Client: The target is the transcriptional activator protein CopR from Burkholderiales, or possibly one domain of it: MHILLAEDDPALAESTARALRSQGWVVDHTPRGEPVPTSVKTDPYDLLILDIGLIGIDGFETLRRVREQGSTLPVLMLTARDAIEDRVHGLEMGADDYLVKRSRWPS

The starting minibinder is: SEEDIRAAVEFYAILYRRVVIILRARDDKGGGKKFSEEERRELTKRFLRAVLESAGFPPEMIEEVLEEI

Backbone model:
């Protein structure tokens, strides 16, 4: 099982990748969305975990590029907010699932 | 803080469950073994412990929260 994790927060990426690897899965990590379409085309991933809030091209644009090249790779979107418009937009772009709410602060 | 650990547990428990569901759907499991509910709960706790330890939470706090699961 090979997972591509696109997440630009280093602490979150490290903890998430470590946890996934503890299950015996191979996890590759990128902090940016730009290399994702190429990685998906060239490597046999089973899942893309994709943060919406990437710097540069964001997760929505990244997903659009992945789908434009014909990929049907399952995509789990991560969002830092529960904005309903982001959820609707992601479903229209072909996301397979959404994980709403990773709190950015403990208020 | 306790609020932070609870939010992290909620998020990562859901994340793990969805990842497992997606990966199982891609597995060639023509009648393959399924984990019992207990086994799934323990695998979820193992995942959560790894996340929380990496985030630097105290072990005592981690175990208290995981006991609720």

What does the site look like?

Consultant: The binder's first helix lies across the target's strand residues Leu47, Leu76 and Leu99, with charged Asp46 and Asp97 nearby. Both binder helices meet the target helix running from Ser15 to Gln23. All structures and changes in binding here come from computation, not measurement.

Client: What does Val51Lys do in the second helix?

Consultant: It is predicted to weaken binding sharply. Val51 rests against the target's Ala19, where a long, charged lysine probably fits badly. No reliable pose emerges, so the starting design remains our template, the best design so far.

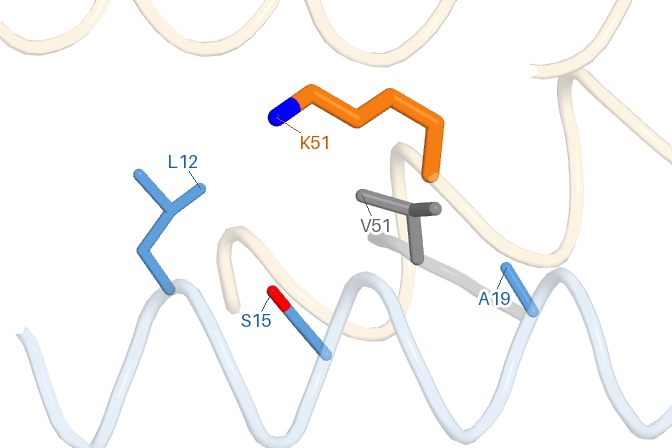
Val51Lys is overlaid on the template's pose near the target's Leu12, Ser15 and Ala19, with the old side chain gray, the new orange and target residues blue. Only one of the repeated predictions is pictured each time, with dashes for its possible hydrogen bonds; the text counts only contacts that most of the models share.

Client: And Phe11Met + Leu43Val + Ala50Met, across both helices?

Consultant: Predicted affinity is much lower. In the template, Phe11 lies against the target's Leu99, Lys101 and Arg102, Leu43 grazes Gln23, and Ala50 meets Ala19. Losing the aromatic ring could matter, but the complex is too uncertain to single out any substitution.

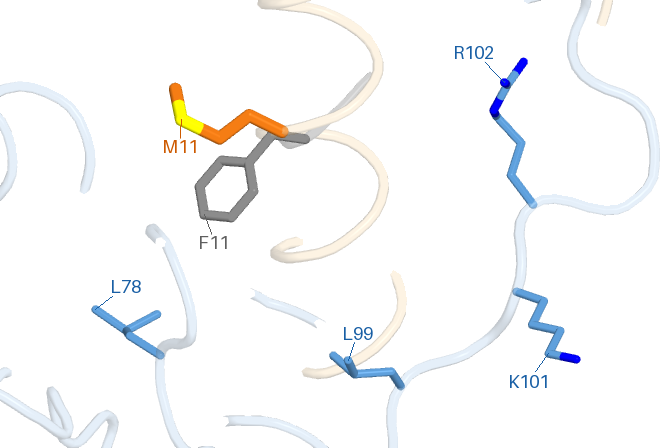
Phe11Met is shown with the target's Leu99, Lys101 and Arg102.

Client: What about Arg18Phe in the first helix?

Consultant: The modelled interaction gets far weaker, with no dependable pose. The binder's Arg18 touches the target's Leu76, forms a salt bridge with Asp97 and hydrogen-bonds to the Tyr98 backbone. Phenylalanine's ring can make neither polar link, which likely explains the loss.

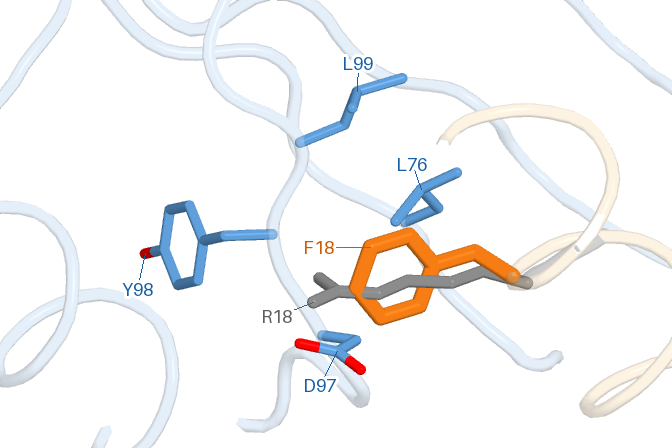
Arg18Phe appears beside the target's Leu76, Asp97 and Tyr98.

Client: How does Ala50Leu fare by itself?

Consultant: It is expected to hurt. Ala50 faces the target's Ala19, and leucine may reach too far for that gap, though the variant's placement is uncertain.

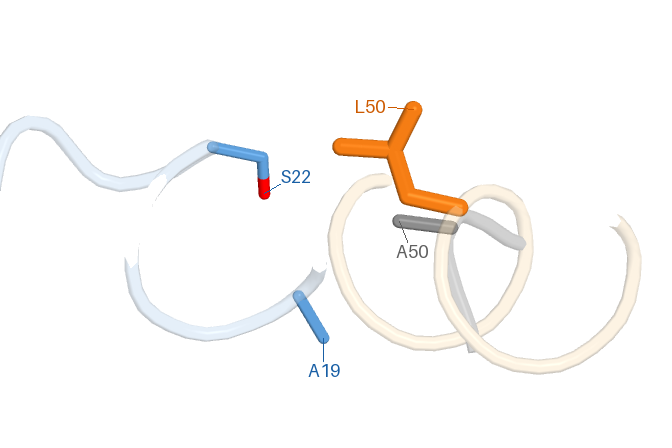
Ala50Leu is overlaid on the template's pose by the target's Ala19 and Ser22.

Client: What happens with Tyr12Trp + Tyr16Phe + Arg26Leu, all in the first helix?

Consultant: Together they are predicted to diminish binding greatly. Tyr12 hydrogen-bonds to the target's Thr16, Tyr16 to Gln23, and Arg26 to the Asp46 backbone while also pairing with its charge. The replacements remove those hydroxyls and that charge, but without a credible pose I cannot divide the blame.

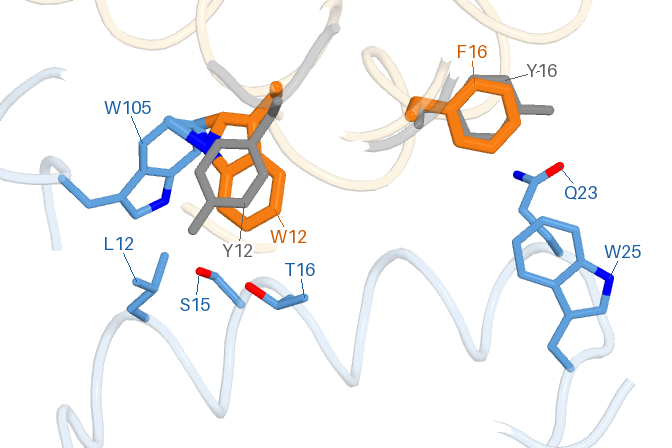
Tyr12Trp and Tyr16Phe are drawn with the target's Thr16, Gln23 and Trp25.

Client: And Ala8Thr, early in that helix?

Consultant: Predicted affinity is much higher. Ala8 has no lasting contact, whereas threonine's hydroxyl hydrogen-bonds to the target's Arg102, possibly steadying that loop. This candidate becomes the template.

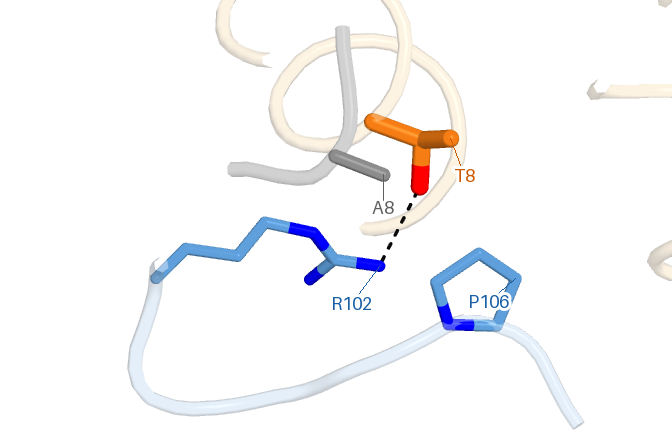
Ala8Thr is shown near the target's Arg102 and Pro106.

Client: What does Lys29Arg do, at the helix's far end?

Consultant: Predicted binding is essentially unchanged. Both side chains are positive, and neither keeps contact with the target. The binder's Arg18 regains the starting design's hydrogen bond to the target's Tyr98, with no evident benefit. Lys29 stays.

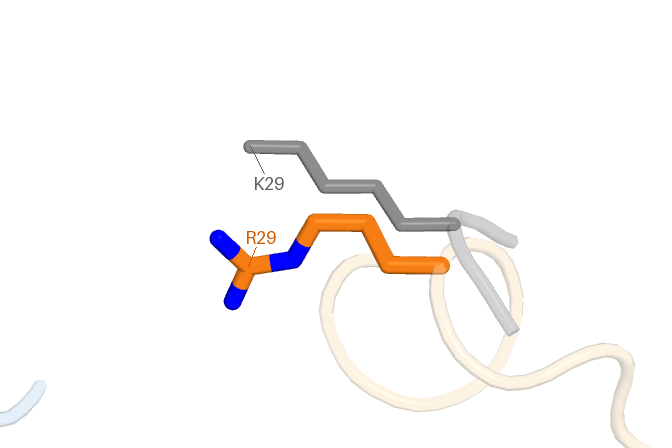
Lys29Arg is shown with no target residue close enough to draw.

Client: How about Tyr12Ile?

Consultant: The modelled interaction gets much weaker, and the pose becomes unreliable. Tyr12 both leans on and hydrogen-bonds to the target's Thr16. Shorter, nonpolar isoleucine presumably cannot fill that double role.

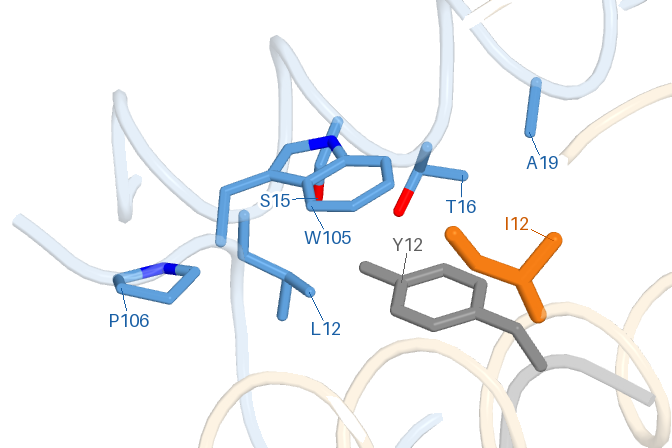
Tyr12Ile appears among the target's Leu12, Ser15 and Thr16.

Client: And Thr8Ser?

Consultant: That is expected to hurt badly, leaving no trustworthy pose. Serine retains a hydroxyl, so the bond to the target's Arg102 does not fully explain threonine's advantage. Its methyl group may help orient the hydroxyl.

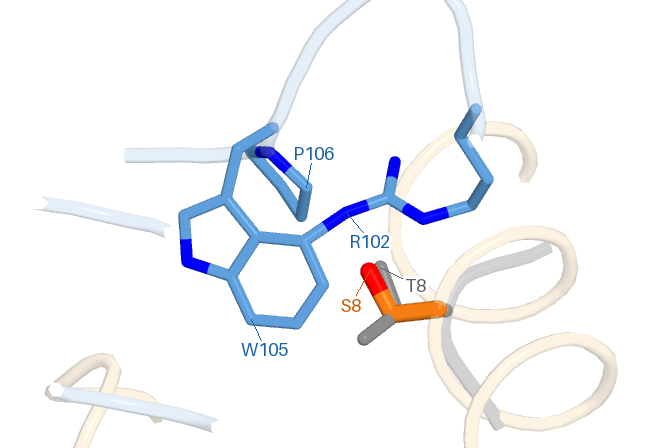
Thr8Ser is drawn beside the target's Arg102, Trp105 and Pro106.

Client: What comes of Val20Leu in the first helix?

Consultant: Predicted affinity stays about level. Valine only brushes the target's Trp25, while leucine settles against it, and the bond from the binder's Arg18 to the target's Tyr98 reappears. Added contact need not bring a gain, and Val20 stays.

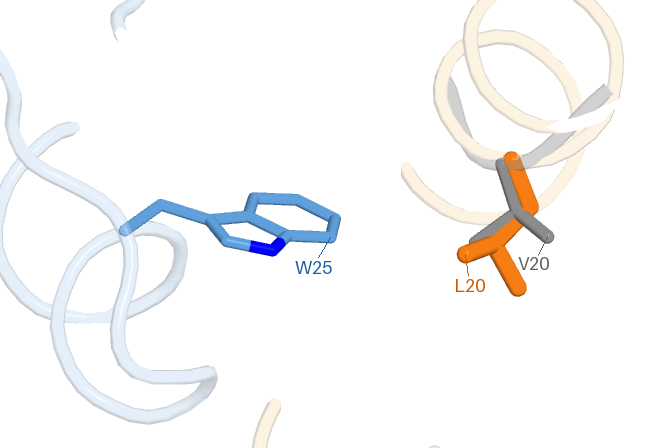
Val20Leu is shown next to the target's Trp25.

Client: What about Asp27Gly + Ala50Val + Ser54Asn?

Consultant: The combination is predicted to strengthen binding and becomes the template. In the second helix, Val50 touches the target's Arg18 as well as Ala19, and Asn54 keeps serine's hydrogen bond to Ser15 while adding one to that same arginine. Position 27 just grazes the target's Met1 either way.

Elsewhere, the binder's Arg26 gains a bond to the target's Tyr45 backbone, while its Arg46 and Val51 ease off the target's Ser22 and Ala19, respectively. Compact valine may fit where leucine does not, but no substitution earns individual credit.

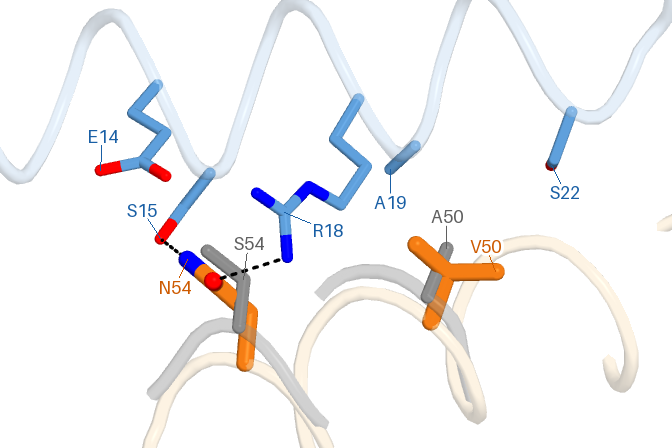
Ser54Asn and Ala50Val are shown with the target's Ser15, Arg18 and Ala19.

Client: And Phe11Glu + Tyr12Leu + Ile14Met?

Consultant: Predicted affinity falls steeply, with no convincing pose. Phe11 and Ile14 both cover the target's Leu99, a poor partner for charged glutamate, and leucine cannot keep Tyr12's hydrogen bond to the target's Thr16. Either change could contribute.

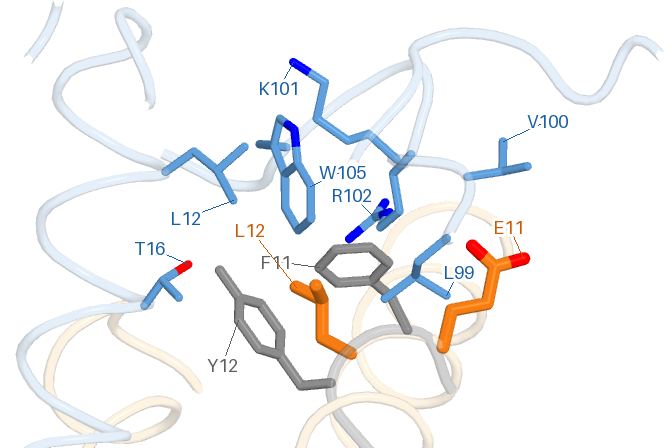
Phe11Glu and Tyr12Leu are overlaid on the template's pose near the target's Thr16, Leu99 and Arg102.

Client: How does Tyr16Asn + Phe47Gln + Asn54Leu fare?

Consultant: It is predicted to weaken binding severely. Tyr16 lies against the target's Gln23 and Trp25, and Phe47 against Ala19, Leu20 and Gln23. Smaller polar residues probably cover that surface poorly, and leucine cannot make Asn54's hydrogen bonds. The resulting pose is too doubtful to say more.

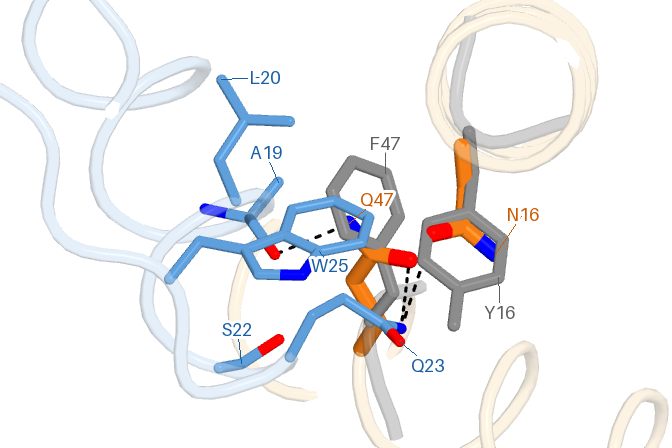
Phe47Gln and Tyr16Asn appear with the target's Leu20, Gln23 and Trp25.

Client: What about Phe11Asn + Tyr16Phe + Asn54Thr?

Consultant: The modelled interaction gets weaker. Of Phe11's partners on the target, Asn11 keeps only Arg102. Phe16 shifts from the target's Gln23 and Trp25 to Thr16, Ala19 and Leu20, while Thr54 touches the target's Arg18 without asparagine's hydrogen bonds. The binder's Tyr12 also leaves the target's Thr16 for Leu12 and Ser15, suggesting a rearranged interface.

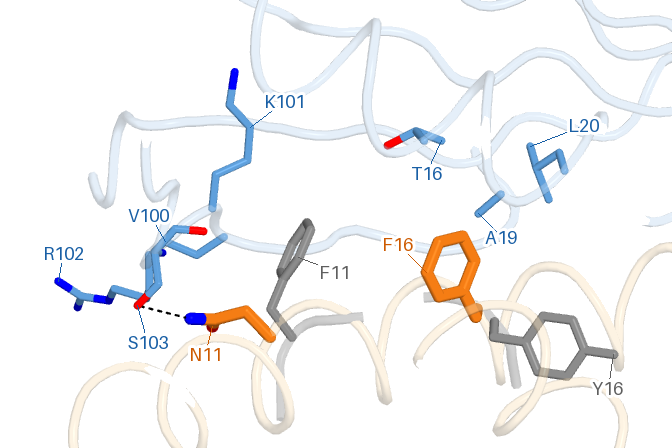
Phe11Asn and Tyr16Phe are drawn with the target's Thr16, Ala19, Leu20 and Arg102.

Client: And Tyr16Phe alone?

Consultant: It is expected to hurt greatly. The ring still meets the target's Gln23 and Trp25, but the hydrogen bonds to Gln23 from the hydroxyl and from the binder's Leu43 backbone both vanish. New contacts, binder Asp4 with target Arg104 and binder Ala55 with target Pro106, do not compensate. The hydroxyl seems important, though the contacts leave unclear why the preceding combination suffers less.

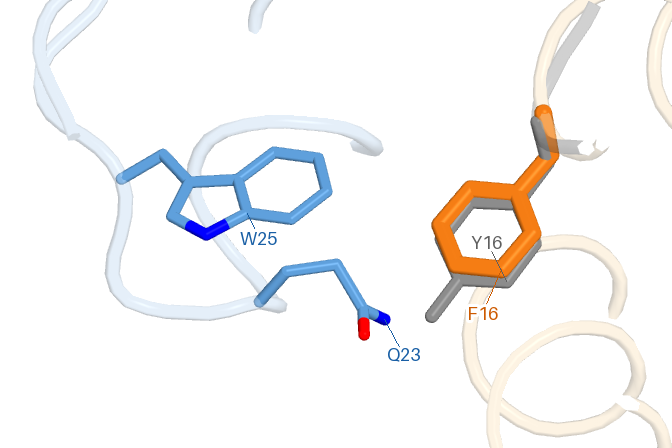
Tyr16Phe is shown beside the target's Gln23 and Trp25.

Client: What does Val51Ala do?

Consultant: It is predicted to boost binding, and it is carried forward. Either residue only skims the target's Ser15 and Ala19. However, Val50 now reaches the target's Ser22 and Asn54 reaches Glu14, while the binder's Arg18 slips off the target's Leu76. A smaller side chain may let the second helix settle, consistent with lysine's poor showing here.

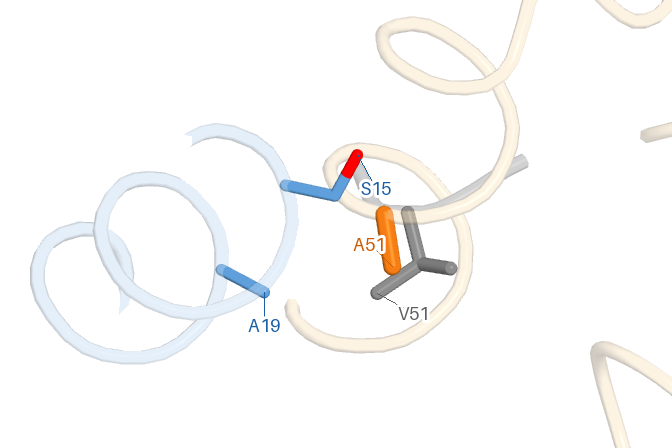
Val51Ala appears near the target's Ser15 and Ala19.

Client: Which design is best overall?

Consultant: The one carrying Ala8Thr + Asp27Gly + Ala50Val + Val51Ala + Ser54Asn, with a confidently modelled interface and much higher predicted affinity than the start: SEEDIRATVEFYAILYRRVVIILRARGDKGGGKKFSEEERRELTKRFLRVALENAGFPPEMIEEVLEEI

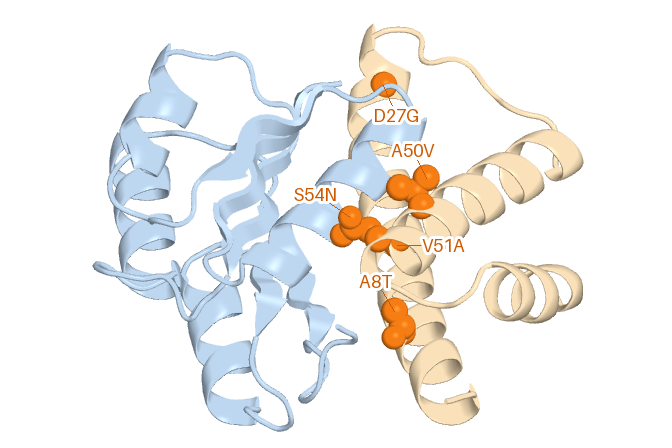
The final complex shows the target in pale blue, the binder in pale orange and the side chains that differ from the start as orange spheres.

Client: So what does this target want from a binder?

Consultant: The predictions favor a nonpolar core with well-placed polar partners. The binder's Phe11, Ile14 and Leu15 cover the target's Leu99, while its Val19, Ile22, Leu23 and Phe47 cover the patch around Leu20, Trp25 and Leu47. Binder tyrosines 12 and 16 hydrogen-bond to the target's Thr16 and Gln23, and arginines 18 and 26 pair with Asp97 and Asp46. Several of these roles rest on modelled contacts rather than isolated substitutions.

Threonine is favored at binder position 8, although its bond to the target's Arg102 is absent from the final model. Facing the target helix, the predictions favor small Ala51, with compact Val50 and hydrogen-bonding Asn54 supported only as part of a combination. They argue against long side chains at 50 and 51, and against stripping the polar groups from Tyr12, Tyr16 or the binder's Arg18.